# Nanobody design against a DUF192 domain-containing protein

The target is a DUF192 domain-containing protein from Chloroflexota.

Target sequence, possibly a single domain of the protein: MSSWRVIRNAGNNEIVLAHAKVCSSFLCHLKGLQFSRKLPPDRGLWFINDRESRSQTSIHMFFVFFTIGVIWVDATGRVVDKALAKPWRPYYAPKAPARDFIEALPDILDRVQVGDQLVFEDTSA

Starting nanobody, numbered sequentially along the chain: QVQLVESGGGLVQAGGSLRLSCAASGFTSGIIGMAWFRRAPGKEREFVAAIRWSTGTTFYTDSVKGRFTISRDHAKNTVSLQMNSLRPEDTAVYYCAALVLLYTTGRSTPYWGQGTRVTVSA

Computed backbone of the complex, before any changes:
Amino acid sequence: MSSWRVIRNAGNNEIVLAHAKVCSSFLCHLKGLQFSRKLPPDRGLWFINDRESRSQTSIHMFFVFFTIGVIWVDATGRVVDKALAKPWRPYYAPKAPARDFIEALPDILDRVQVGDQLVFEDTSA
Amino acid sequence: QVQLVESGGGLVQAGGSLRLSCAASGFTSGIIGMAWFRRAPGKEREFVAAIRWSTGTTFYTDSVKGRFTISRDHAKNTVSLQMNSLRPEDTAVYYCAALVLLYTTGRSTPYWGQGTRVTVSA
């Protein structure tokens, strides 16, 4: 089973992120993008939690060395918030409860608006 | 309780050296990495150097590369910053930071020291 997904905006059928790595384990959540020098274009992480929460989907940017885009979604895949996250900043949180969030290069922020429905499609890597 | 204690700040002439130290306590086995930040008068706190605790891999902001060296003493949970060829623009309060895994919540959390002042006179 692939650990990669395509993330698509259901409203306009455009690809938001072509190579999203599924991040559902404790260690994946812990590591995230920490200690990475860069992130390739169209690649990112899809962090999945067990329930909707503001606090469980809050992030910090310690040991992340480049600016990223963050998209928060609820349990149904609807975008509840997005933010530009700068290196080394201690706290970013969604304005509404989210179950999941996506971390990628900032250009993904131009591909979604709050309220958009996202679809997470299996792929072969 | 997690505590970070910085030491080694002071007054030094341009071209001189200082060694900062930061001892971490109240941790059991959860340090992911440690870092130094600095805040110059009238400016925001900025990243200076970091070290990944498990591997010893180091990271530096461009303005200090070649002049500053971060190192760790894994056994004492201590990070040091050797600052050579100091310049007046290095004048700042230097803060130690540690990223700690909290097993009770399953999340990593940054902790900050109180800071140590470094003044570099022309």

All structures and outcomes here are computational predictions, and none has been tested by experiment.

## Step 1: S108→I

S108, in the binder's CDR3, hydrogen bonds to target H60. Predicted binding strength for the S108→I variant is lower than for the running best, the starting design. The variant cannot be placed confidently on the target. Isoleucine has no hydroxyl, so losing the hydrogen bond is a likely cause.

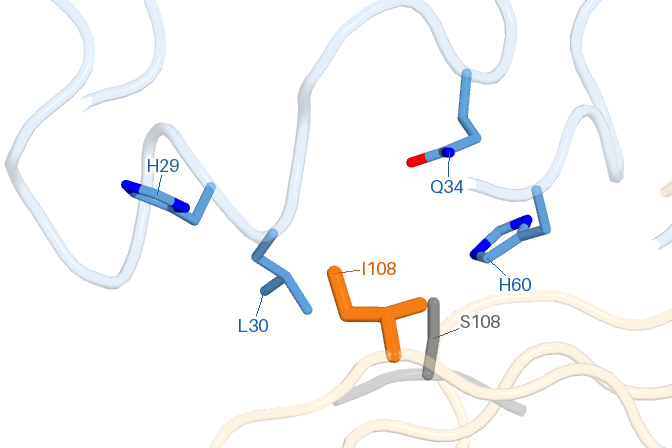
S108→I, with the old side chain in gray, the new one in orange, and target H29, L30, Q34 and H60 in blue. Only one of the repeated predictions is pictured each time, with dashes for its possible hydrogen bonds; some don't hold up in repeat predictions, and the text doesn't count them.

## Step 2: M34→W/S108→T

M34 in CDR1 only grazes target F63, while binder S108 bonds to target H60. The binder bearing M34→W/S108→T is predicted to underperform the running best. No reliable pose emerges. Tryptophan may crowd the nanobody's fold, or threonine may orient its hydroxyl poorly, but the two effects cannot be separated.

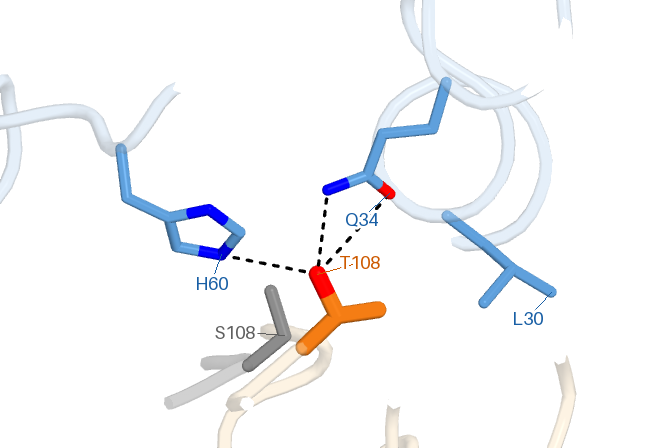
S108→T beside target L30, Q34 and H60.

## Step 3: S108→L

Leucine replaces the binder serine that bonds to target H60. Relative to the running best, S108→L makes the modelled interaction weaker. Its placement is uncertain, but the result echoes isoleucine and suggests that a pure hydrocarbon is a poor partner for this histidine.

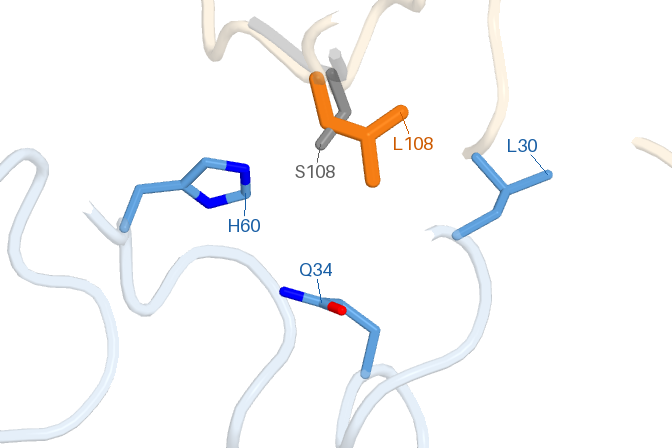
S108→L with target L30, Q34 and H60.

## Step 4: L101→F/S108→L

L101 in CDR3 lightly brushes target F26 and L30, and binder S108 supplies the bond to target H60. The predicted takeaway for L101→F/S108→L is that binding deteriorates. There is no dependable pose to inspect. Since S108→L is unfavorable alone, this step says little about the phenylalanine.

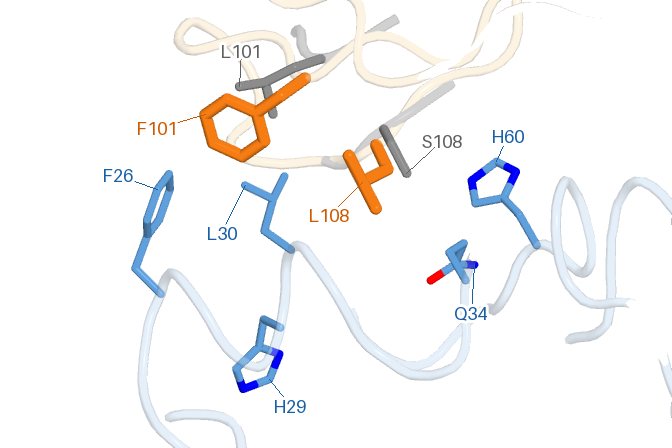
L101→F/S108→L among target F26, H29, L30, Q34 and H60.

## Step 5: A50→I/R52→W

In CDR2, A50 rests against target F63 and R52 against target F35. The expected consequence of A50→I/R52→W is weakened binding. The complex is not confidently modelled. Larger hydrophobic groups often suit phenylalanines, but one or both may be too bulky for the space here.

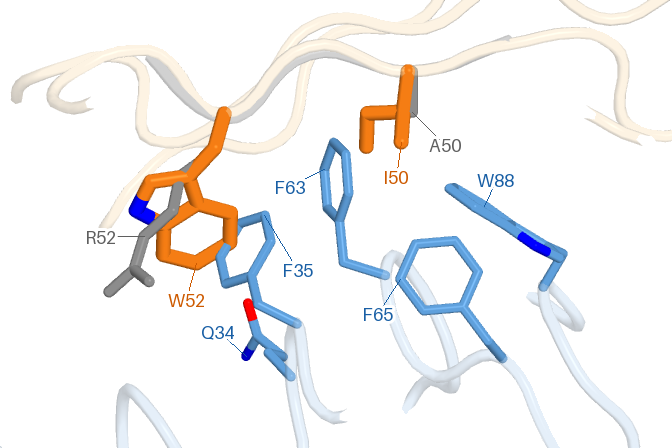
A50→I/R52→W laid onto the earlier design's pose, with target Q34, F35, F63, F65 and W88.

## Step 6: G33→A

G33 in CDR1 makes marginal contact with target F63. Computed binding strength for the G33→A variant is lower than for the running best. No convincing arrangement is found. There may be no room for even a methyl group, or the loop may need backbone angles that favor glycine.

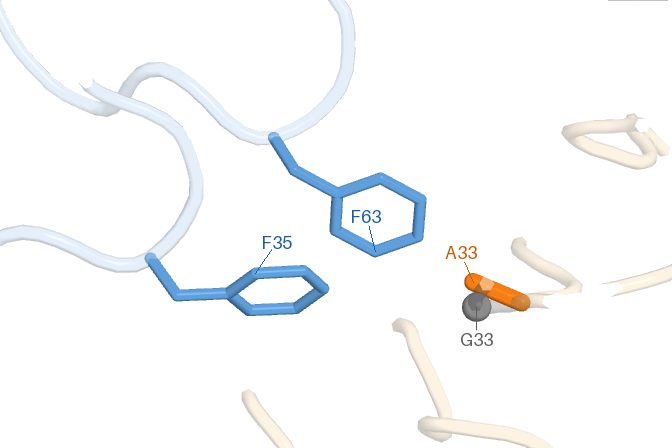
G33→A near target F35 and F63.

## Step 7: L102→N

L102 in CDR3 has no consistent contact with the target. The binder bearing L102→N is predicted to perform like the running best, and the substitution is not kept. Asparagine finds no lasting partner either, which probably explains the tolerance. Elsewhere, binder F37 gains contact with target F62, while binder I32 loses target L30.

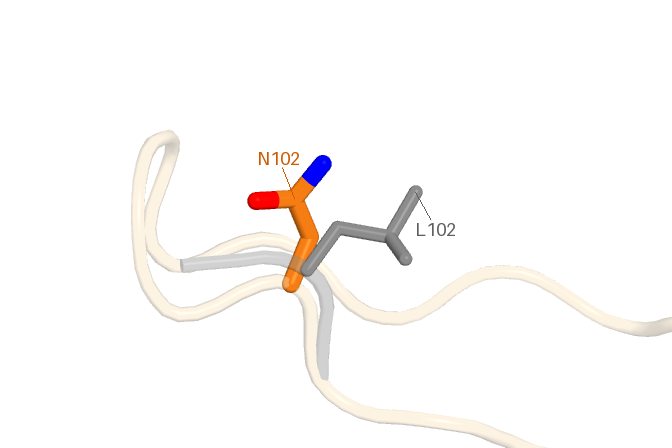
L102→N, with no target residue close enough to be drawn.

## Step 8: G33→V

Valine puts a branched side chain where binder G33 just reaches target F63. Relative to the running best, G33→V makes the predicted interaction weaker. As with alanine, the pose is unresolved, supporting the inference that this position needs glycine's small size or flexibility.

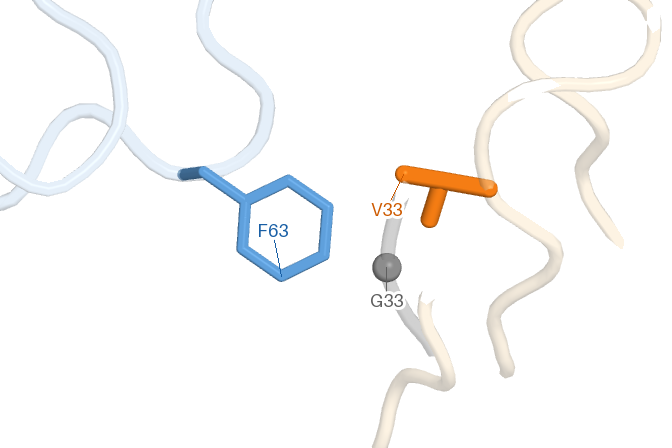
G33→V next to target F63.

## Step 9: F59→L/G106→H

F59 in CDR2 lies against target F35 and F65, and G106 in CDR3 skims target F26. For F59→L/G106→H, the takeaway is that predicted binding deteriorates. The new contacts cannot be read reliably. Removing a ring that meets two target rings is a plausible cost, although the histidine could also be responsible.

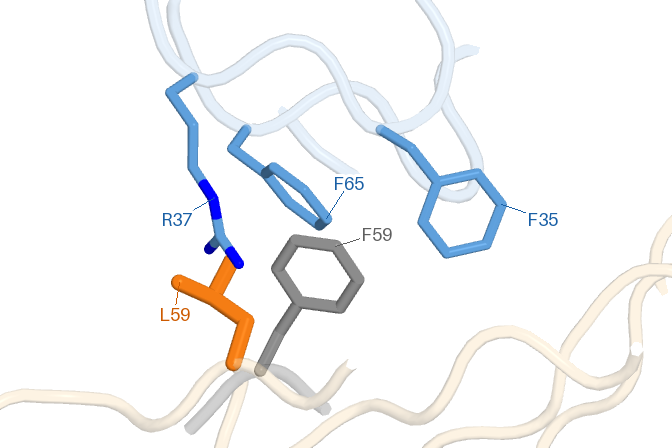
F59→L with target F35, R37 and F65.

## Step 10: R107→Q

R107 in CDR3 hydrogen bonds to the backbone of target Q56 and S58. The modelled consequence of R107→Q is weakened binding, so the starting design remains the running best. The variant has no trustworthy pose. Glutamine is shorter and uncharged, and may fail to reach the same backbone groups.

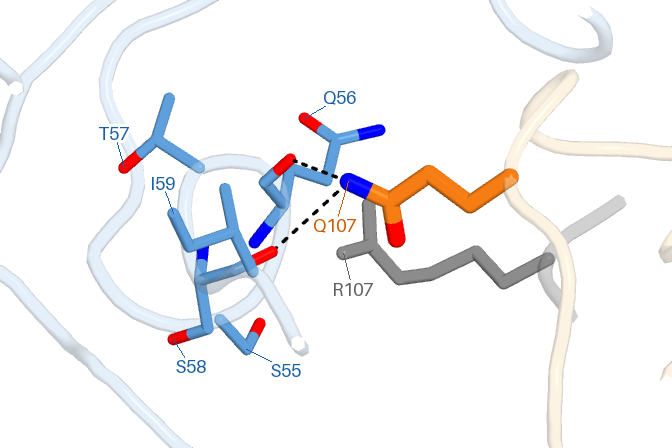
R107→Q beside the target stretch from S55 to I59.

## Step 11: G106→W

Binder G106, lacking a side chain, makes only glancing contact with target F26. Predicted binding strength for the G106→W variant is far higher than for the running best, and the substitution is carried forward.

W106 now packs against F26, which sits in a target helix. Binder A50 also gains target F65, while binder I32 loses target L30. The likely benefit is that the broad indole ring covers hydrophobic surface that glycine leaves open.

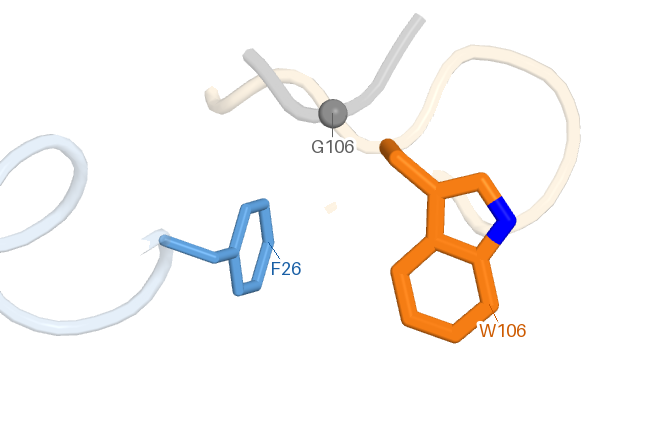
G106→W with target F26.

## Step 12: L101→F

In the running best, now carrying W106, binder L101 rests on target L30. The binder bearing L101→F is expected to perform like the running best, and is not adopted. F101 touches both target F26 and L30. The added contact may be worth little because binder W106 already covers part of target F26.

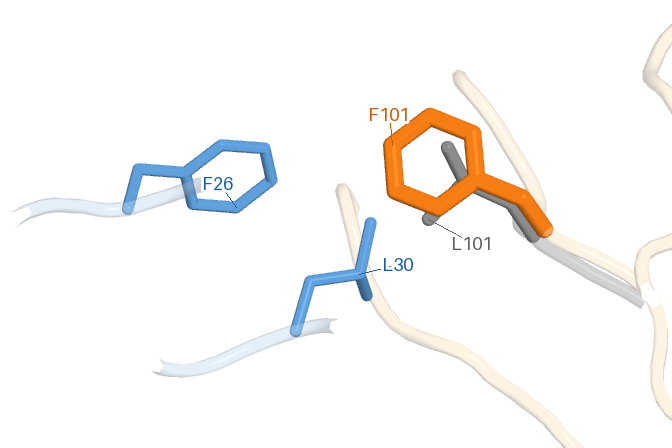
L101→F beside target F26 and L30.

## Step 13: S54→G

S54 in CDR2 has no persistent target contact. Relative to the running best, S54→G makes the computed interaction much weaker. Glycine has no steady partner either, but binder A50 loses target F65, and the backbone hydrogen bond between binder T58 and target R37 disappears. Direct contacts at position 54 do not explain the result; glycine may loosen CDR2 and displace its neighbors.

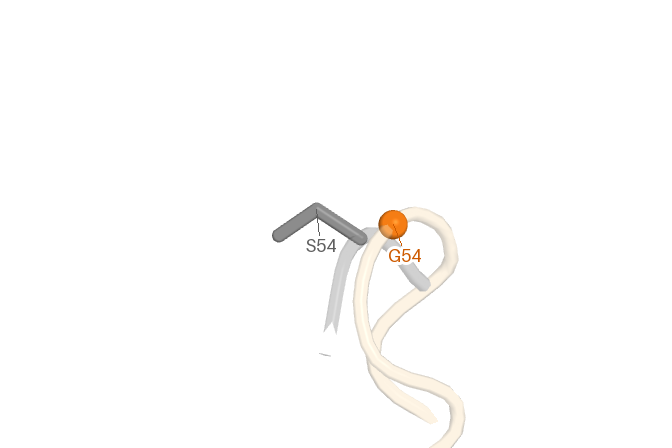
S54→G, with no target residue near enough to show.

## Step 14: I32→S

I32 in CDR1 packs against target F35. The predicted takeaway for I32→S is that binding deteriorates sharply. The variant cannot be positioned with confidence. A small polar serine probably cannot replace isoleucine's hydrophobic contact with the ring.

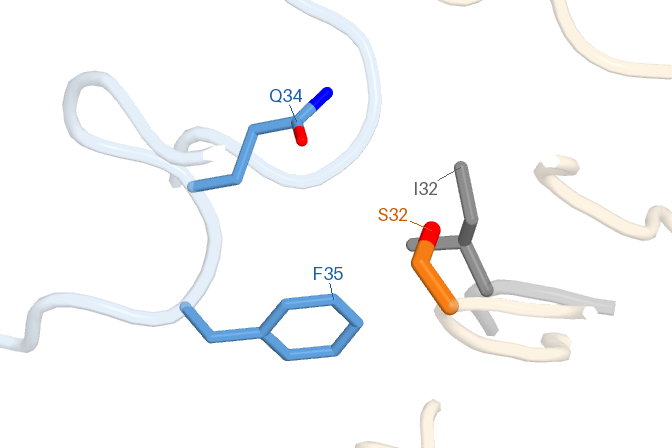
I32→S near target Q34 and F35.

## Step 15: L99→I

L99 in CDR3 nestles against target H60, F62 and F63. The expected consequence of L99→I is greatly weakened binding. No reliable complex results. The two side chains share size and hydrophobicity, so shape is the likely issue: isoleucine branches closer to the backbone and may fit this cluster poorly.

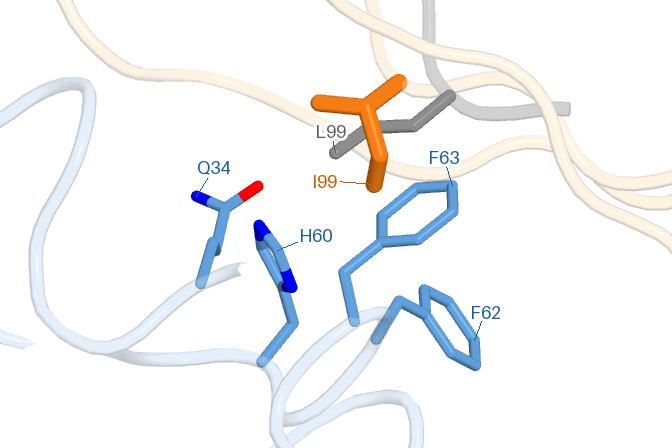
L99→I among target Q34, H60, F62 and F63.

## Step 16: L101→F/S108→E

Binder L101 contacts target L30, and binder S108 hydrogen bonds to target H60. Predicted binding strength for the L101→F/S108→E variant is higher than for the running best, and both substitutions are kept.

F101 meets target F26 and L30. E108 retains the bond to target H60, adds one to target Q34 and lies against target L30, while binder W112 loses target F62. Because L101→F alone makes little difference on this same background, the gain probably comes from glutamate, alone or together with F101. Its longer side chain appears to offer some packing while presenting a carboxylate to two polar partners.

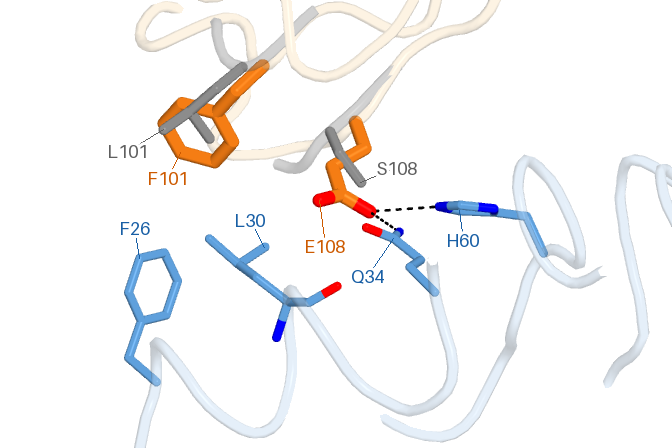
L101→F/S108→E with target F26, L30, Q34 and H60.

## The design with L101→F/G106→W/S108→E

The best design overall is: QVQLVESGGGLVQAGGSLRLSCAASGFTSGIIGMAWFRRAPGKEREFVAAIRWSTGTTFYTDSVKGRFTISRDHAKNTVSLQMNSLRPEDTAVYYCAALVFLYTTWRETPYWGQGTRVTVSA

Its predicted binding is far stronger than that of the starting nanobody, and its interface is modelled with moderate confidence.

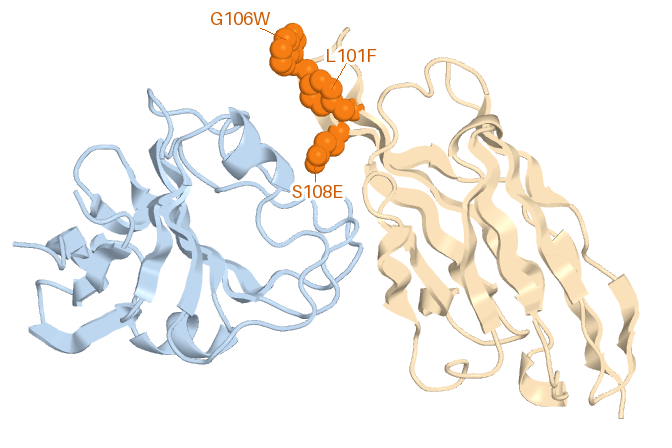
The whole final complex, with the target in pale blue, the binder in pale orange and the side chains of L101→F/G106→W/S108→E as orange spheres.

## What this target wants from a binder

The predictions favor close hydrophobic packing over a largely aromatic site. On the target's helical part, F26 is met by binder W106 and F101, and L30 by binder F101 and E108. Tryptophan at 106 gives the clearest single gain, while 101 accepts leucine or phenylalanine.

On the target's loops, H60, F62 and F63 meet binder L99, where leucine is strongly preferred to isoleucine. Target F35 is covered by binder I32, R52 and F59, and position 32 appears to need a hydrophobic side chain. The small binder residues A35 and A50 sit against target F63, and framework F37 and F47 cover target W88, though none of these four is tested alone.

The polar spot formed by target Q34 and H60 favors a hydrogen-bonding side chain at binder 108, with glutamate alongside F101 the best combination tried. Arginine is preferred to glutamine at binder 107 in the starting design, although its backbone bonds are not among the final contacts.

The predictions argue against isoleucine or leucine at binder 108, alanine or valine in place of G33, serine at 32, and enlarging A50 and R52 together. They also favor keeping binder S54 over glycine, a reminder that a residue can matter without steadily touching the target.